Side-chain swaps in a nanobody directed at an XRE family regulator

The target was an XRE family transcriptional regulator from Gammaproteobacteria, or possibly one domain of it: MDIGVAFGRAVKLRRTELDLSQEELADAAGLARSFVSGIERGVSSASVQSVWKLSVALDCLPSDLWLSAERVYRDAKKR

The binder began as this nanobody (VHH): QVQLVESGGGLVQPGGSLRLSCAASGFTFSTRSMNWVRQPPGKGLEWVSGIGGRGYIKTYADSVEGRFTIIRDNDKKMVYLQMTSLKTEDTAVYYCAREEIGEVRGSISSLDVEGQGTQVTVSS

Computed backbone of the complex, before any changes:
Amino acid sequence: MDIGVAFGRAVKLRRTELDLSQEELADAAGLARSFVSGIERGVSSASVQSVWKLSVALDCLPSDLWLSAERVYRDAKKR
Amino acid sequence: QVQLVESGGGLVQPGGSLRLSCAASGFTFSTRSMNWVRQPPGKGLEWVSGIGGRGYIKTYADSVEGRFTIIRDNDKKMVYLQMTSLKTEDTAVYYCAREEIGEVRGSISSLDVEGQGTQVTVSS
């Protein structure tokens, strides 16, 4: 699993935990919905600023998203 | 229309406690970071505390950390500031403010101050 795909899954996991649609997350983060969708699927790259905006909208730290992504990445290797 | 209505201020002695309230309406409350700012007599606005949309992330100015607690109730669309161990330097008009989308937590320049505020006076 690519780390970008793992990060996107971490974003989706947190978003769904908060019961937010992709559009609601995009609006809260000041990002385009298509970009959020691309991030979650691992087909778009998140800049440092985009990770920051996502973390604020997801009411967590940037480090929380990366820790979640690392866990997703490691769990995928065990399969 | 966005509305933020502060209340709960008053006159207290040093070491006393107060709980400020902020009633919010006219926007999606549960996705927006909210903040308290204050204006001491004859001074500019000073950031006090912030809280993320779901209450997971809370931040405080160094001058109030350990004494103030920020709380939100998304069902009632309320933000509170529980103040304890009050000092004379806490005397100010207190405002709640909505954080602009995509901004850094704890930055006064990104805050939309719209209410009348509530006066807190700490005097012996």

The site combined several target helices with their adjoining loops. Binder residues Arg54, Gly55, Tyr56 and Ile57 each formed a backbone hydrogen bond to target Asp59, while binder Val104 and Arg105 rested against target Trp52 and Val56, respectively. Numbering is sequential along each chain and follows no antibody scheme. Nothing was tested at the bench, so all structures and effects on binding are model predictions. Each trial was compared with its parent, the best design up to that point.

The first trial put lysine in place of binder Gly53, and predicted affinity was far lower. The glycine had only grazed target Asp59, yet the variant could not be placed reliably on the target. There may have been no room for a long side chain so near the hydrogen-bonded stretch of backbone.

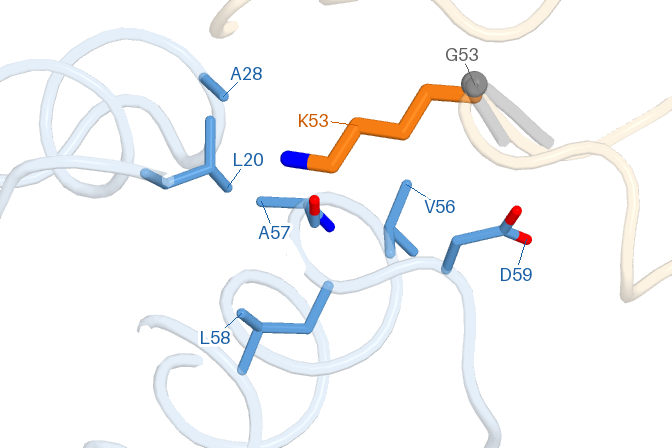
Lysine (orange) in place of binder Gly53 (gray), overlaid on the parent's pose, with target residues including Val56 and Asp59 in blue. In every panel, a dashed line is a polar contact in that particular model; the discussion ignores those that don't recur across predictions.

Proline in place of binder Ile101 was predicted to be beneficial, and this variant became the parent. Both residues made only glancing contact with target Asp27 to Gly30, so their contacts did not explain the gain. Proline restricts backbone rotation and may have steadied the loop.

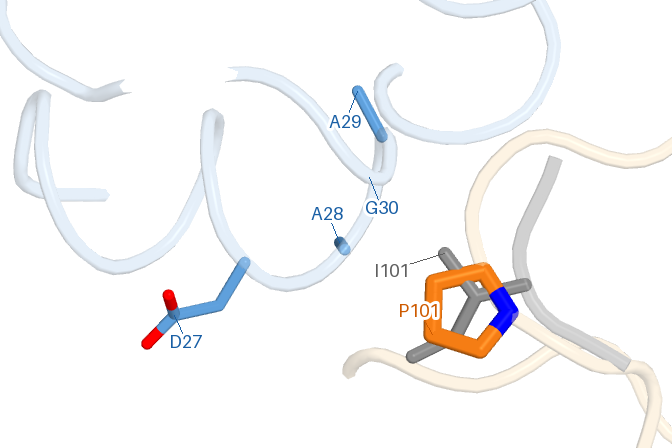
Proline in place of binder Ile101, with target Asp27 to Gly30.

Arginine in place of binder Gly53, together with asparagine in place of Pro101, lowered predicted affinity sharply. Both original residues had been peripheral, but the binding mode became uncertain. Crowding at position 53 would agree with the lysine result, although losing the proline could also have contributed.

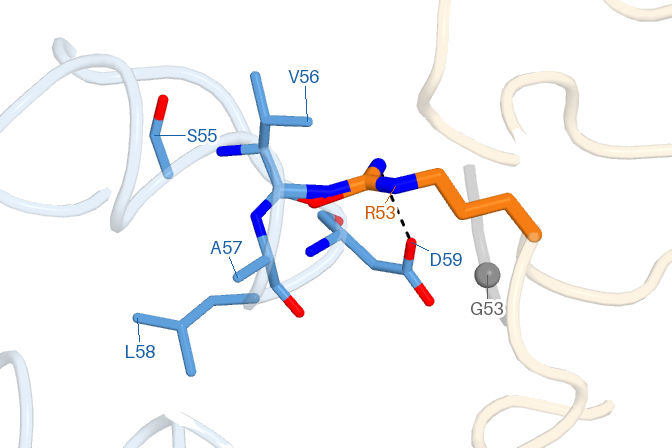
Arginine in place of binder Gly53, with target Ser55 to Asp59.

The next trial combined lysine in place of binder Gly55 with isoleucine in place of Gly102, and was predicted to be strongly deleterious. The glycines had made backbone hydrogen bonds to target Asp59 and Ala29, respectively, and no dependable complex emerged without them. Either site may have needed the close approach that glycine allows.

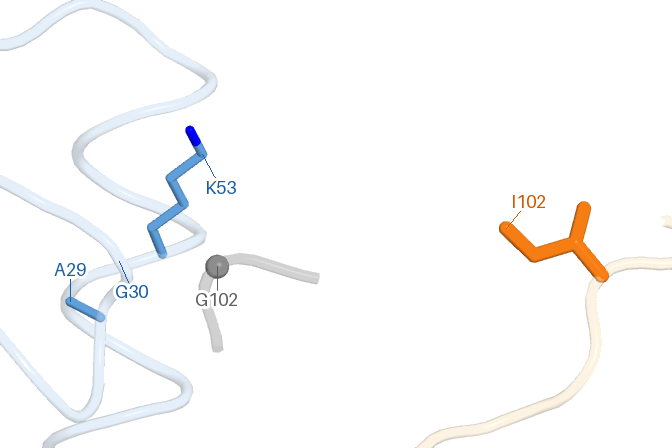
Isoleucine in place of binder Gly102, overlaid on the parent's pose, with target Ala29, Gly30 and Lys53.

With tyrosine in place of binder Arg54, predicted affinity was lower. Tyrosine preserved the packing against target Leu18 and Asp59 and the backbone bond to Asp59, but lacked arginine's hydrogen bond to the Leu18 backbone. That bond, well suited to a guanidinium group on a long side chain, probably accounted for the difference.

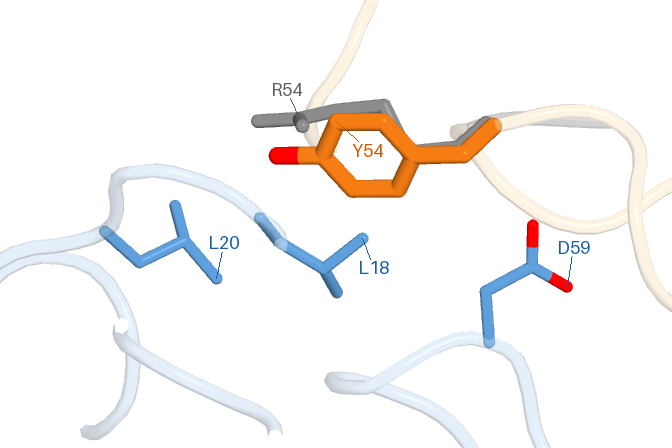
Tyrosine in place of binder Arg54, with target Leu18, Leu20 and Asp59.

Serine in place of binder Arg54 gave much lower predicted affinity, and the binder's position was left in doubt. Serine was presumably too short either to reach the backbone of target Leu18 or to reproduce arginine's packing.

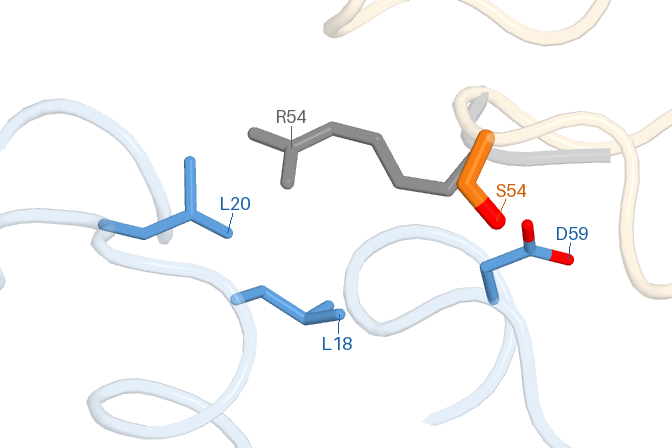
Serine in place of binder Arg54, overlaid on the parent's pose, with target Leu18 and Asp59.

Arginine in place of binder Gly52 was paired with methionine in place of Arg105. Predicted affinity was far higher, and both swaps joined Pro101 in the parent. In the preceding parent, Gly52 had scarcely reached target Asp59, while Arg105 lay against target Val56 and had come to hydrogen-bond to the backbone of target Ser55 and Cys60. Arg52 took over those contacts and also packed against Asp59, whereas Met105 made no lasting contact.

Elsewhere, binder Glu103 gained a backbone hydrogen bond to target Trp52, and binder Val104 gained packing against target Gln49 and Lys53. Arginine is a good donor to backbone carbonyls, and supplying it from position 52 may have freed the loop carrying Val104 to settle against the target helix. Neither swap was tried alone, so the gain belonged to the pair.

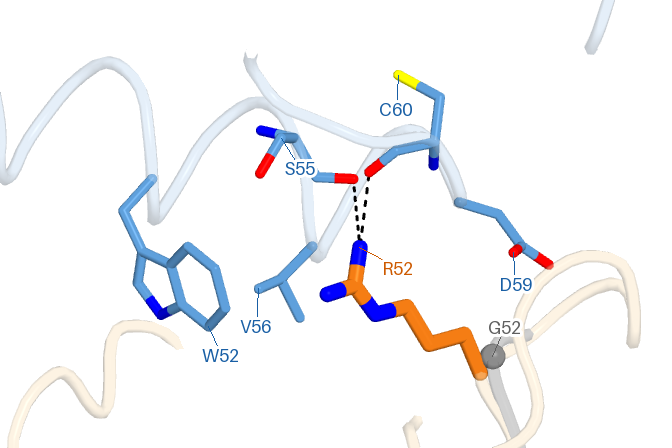
Arginine in place of binder Gly52, with target Ser55, Val56, Asp59 and Cys60.

Phenylalanine in place of binder Arg52, with histidine in place of Gly55, was predicted to be highly deleterious. No trustworthy arrangement of the chains was found. Phenylalanine could not donate arginine's hydrogen bonds to target Ser55 and Cys60, and histidine may have disturbed the backbone bond to target Asp59.

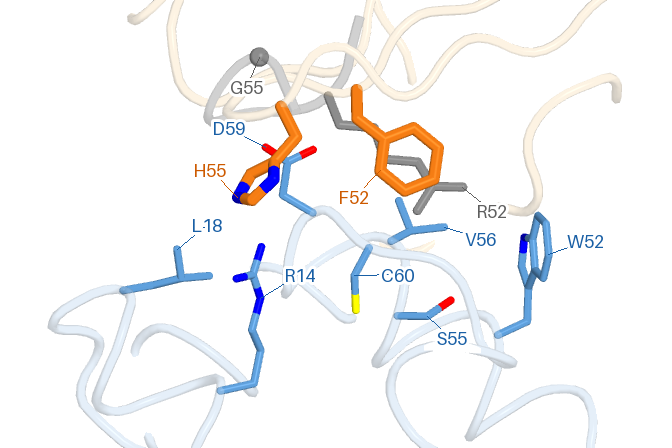
Phenylalanine and histidine in place of binder Arg52 and Gly55, with target Leu18, Ser55, Asp59 and Cys60.

When leucine stood in place of binder Arg54, predicted affinity fell steeply and the binding mode was unresolved. Leucine might have packed against target Leu18, but its side chain could not hydrogen-bond to that residue's backbone. Hydrophobic character alone appeared insufficient.

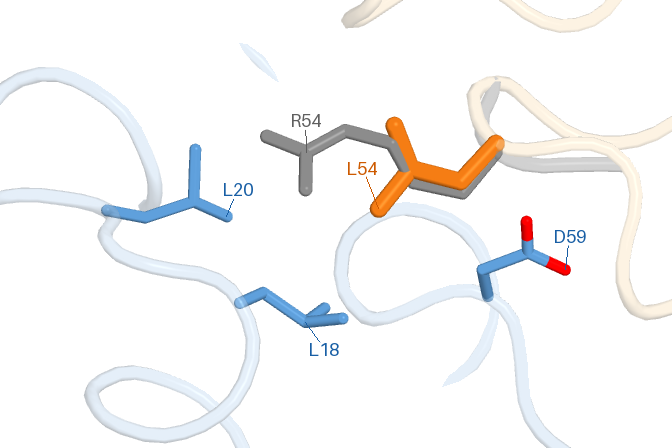
Leucine in place of binder Arg54, with target Leu18, Leu20 and Asp59.

Glycine in place of both Arg52 and Pro101 of the binder made predicted affinity far lower, with no well-defined complex. Because position 105 now held methionine, neither arginine remained to engage target Ser55 and Cys60. Greater flexibility at the lightly contacting position 101 may have added to the cost.

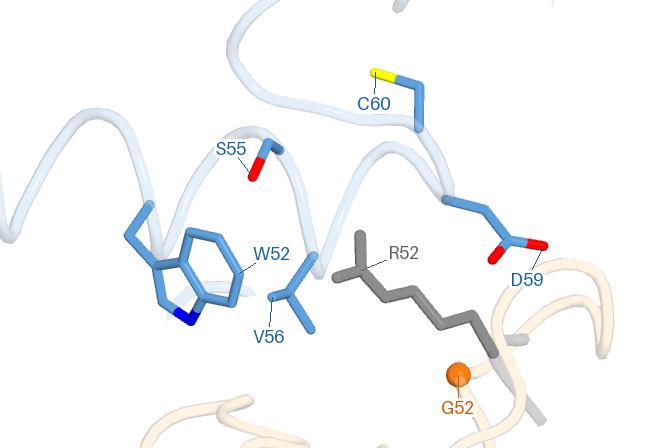
Glycine in place of binder Arg52, with target Ser55, Val56, Asp59 and Cys60.

Phenylalanine in place of binder Ser33 and asparagine in place of Arg54 were together predicted to be severely deleterious. The variant could not be positioned with confidence. Asparagine probably fell short of target Leu18, and an aromatic ring may not have fitted where serine had brushed target Val56.

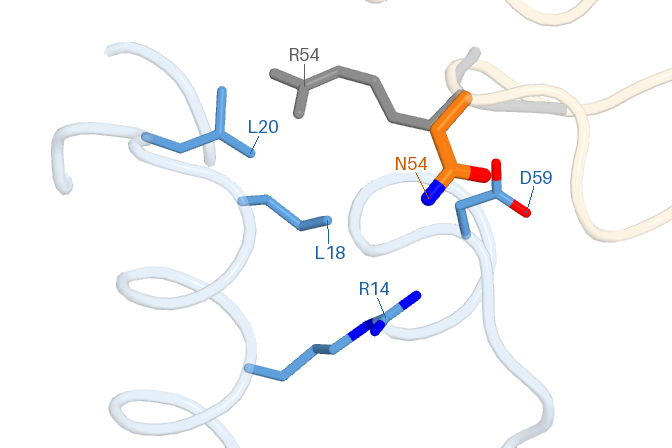
Asparagine in place of binder Arg54, overlaid on the parent's pose, with target Arg14, Leu18 and Asp59.

Another trial put glycine in place of binder Arg52 and leucine in place of Arg54. Predicted affinity was much lower, and no reliable interface remained. This was consistent with removing both side chains that had bonded to the target backbone at Leu18, Ser55 and Cys60.

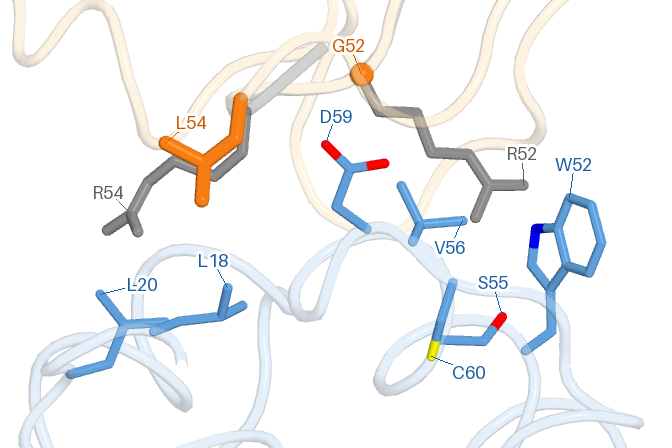
Glycine and leucine in place of binder Arg52 and Arg54, overlaid on the parent's pose, with target Leu18, Ser55 and Cys60.

Tyrosine in place of binder Ser33, combined with phenylalanine in place of Gly102, brought a large drop in predicted affinity and an uncertain complex. Ser33 had lightly touched target Val56, and Gly102 had bonded backbone to backbone with target Ala29. Either ring could have held the surfaces apart.

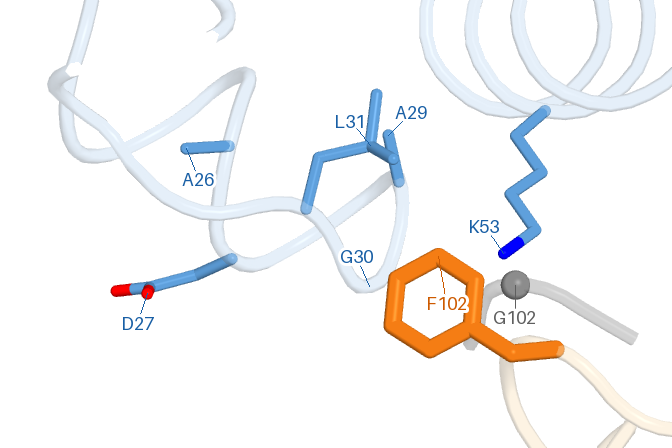
Phenylalanine in place of binder Gly102, overlaid on the parent's pose, with target Ala29, Gly30 and Lys53.

With lysine in place of binder Arg52 and arginine in place of Tyr56, predicted affinity was far lower, and the new contacts could not be established. Lysine kept the charge but may have been unable to bridge target Ser55 and Cys60 as the broader guanidinium group had. Losing tyrosine's packing against target Asp59 was another possible cause.

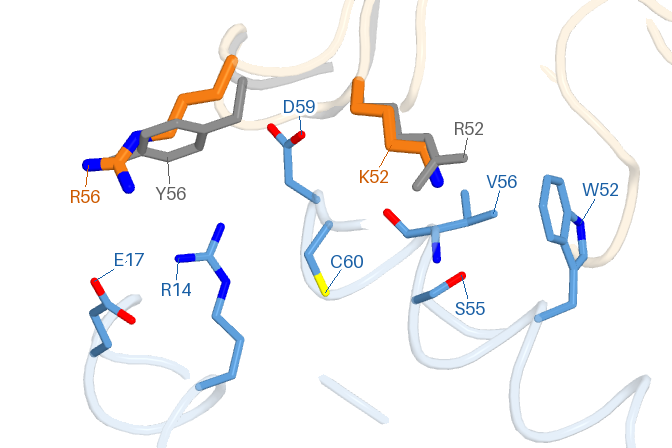
Lysine and arginine in place of binder Arg52 and Tyr56, overlaid on the parent's pose, with target Arg14, Ser55, Asp59 and Cys60.

Lysine in place of binder Glu99 was predicted to be strongly deleterious, and yielded no convincing placement. The glutamate's marginal contact with target Val56 did not explain this. Reversing the charge may have upset interactions within the binder itself.

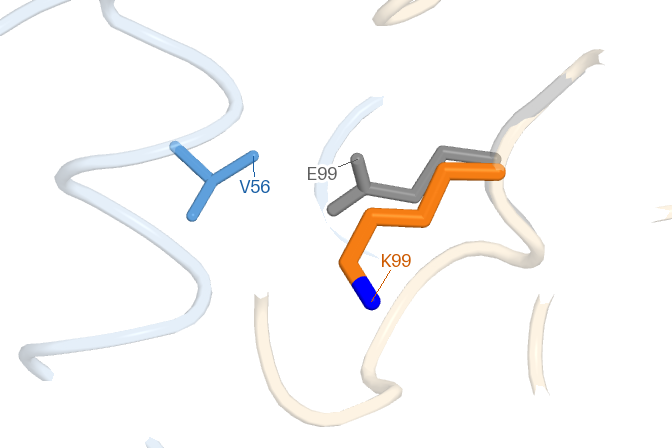
Lysine in place of binder Glu99, overlaid on the parent's pose, with target Val56.

Histidine in place of binder Ile57, alongside tryptophan in place of Glu99, left predicted affinity much lower and the interface undefined. Ile57 had packed against target Cys60 and Leu61, a nonpolar patch probably less suited to histidine. Glu99 hardly met the target but had already proved sensitive, so either swap could have been responsible.

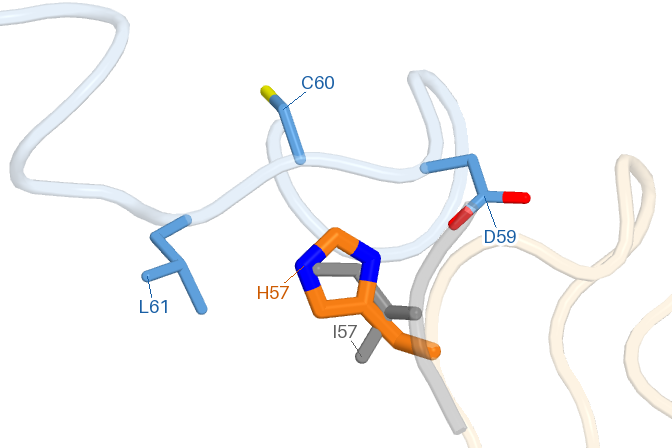
Histidine in place of binder Ile57, with target Asp59, Cys60 and Leu61.

Valine in place of binder Thr31 and asparagine in place of Gly102 gave far lower predicted affinity. Valine, like threonine, only skimmed target Leu20 and Ala28. Position 102 exchanged its backbone bond to target Ala29 for one to target Trp52, against which binder Met105 now also packed. Meanwhile, binder Glu103 lost its bond to Trp52, and binder Val104 lost its packing against target Gln49 and Trp52. This rearrangement suggested asparagine as the cause, although the swaps were not separated.

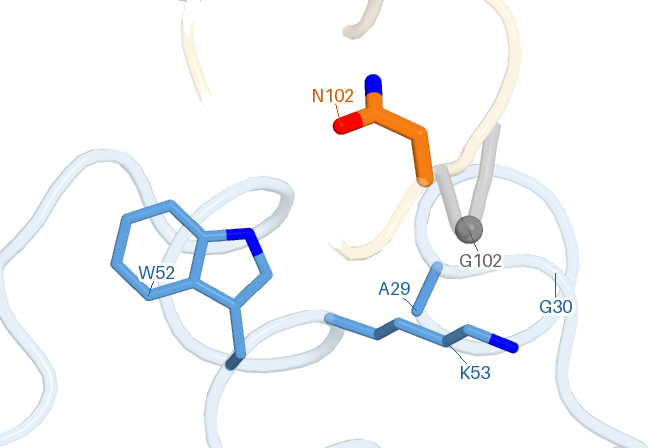
Asparagine in place of binder Gly102, with target Ala29, Gly30, Trp52 and Lys53.

The best design overall carried Arg52, Pro101 and Met105, with a confidently modelled interface and far higher predicted affinity than the starting nanobody: QVQLVESGGGLVQPGGSLRLSCAASGFTFSTRSMNWVRQPPGKGLEWVSGIRGRGYIKTYADSVEGRFTIIRDNDKKMVYLQMTSLKTEDTAVYYCAREEPGEVMGSISSLDVEGQGTQVTVSS

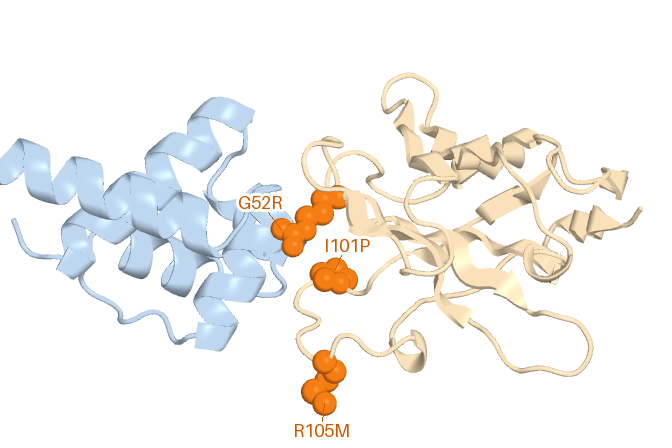
The final complex, with the target in pale blue, the binder in pale orange and the side chains that differ from the start as orange spheres.

Against this target, the predictions favored an interface rich in backbone hydrogen bonds. Binder residues 54 to 57 held target Asp59 through their main chain, supported by an arginine at 52 reaching target Ser55 and Cys60 and another at 54 reaching target Leu18. Packing came from the binder's aromatic Tyr56 on target Asp59, its aliphatic Ile57 on target Cys60 and Leu61, and its Val104 on target Gln49, Trp52 and Lys53. Proline was preferred at binder position 101, next to the backbone bonds from Gly102 and Glu103 to target Ala29 and Trp52.

Within the binder, the predictions disfavored replacing Arg54, putting a long, positively charged side chain at Gly53 and reversing the charge of Glu99. On the weaker evidence of paired swaps, they also favored keeping Arg52, Tyr56 and Ile57, and avoiding added bulk at Ser33, Gly55 and Gly102.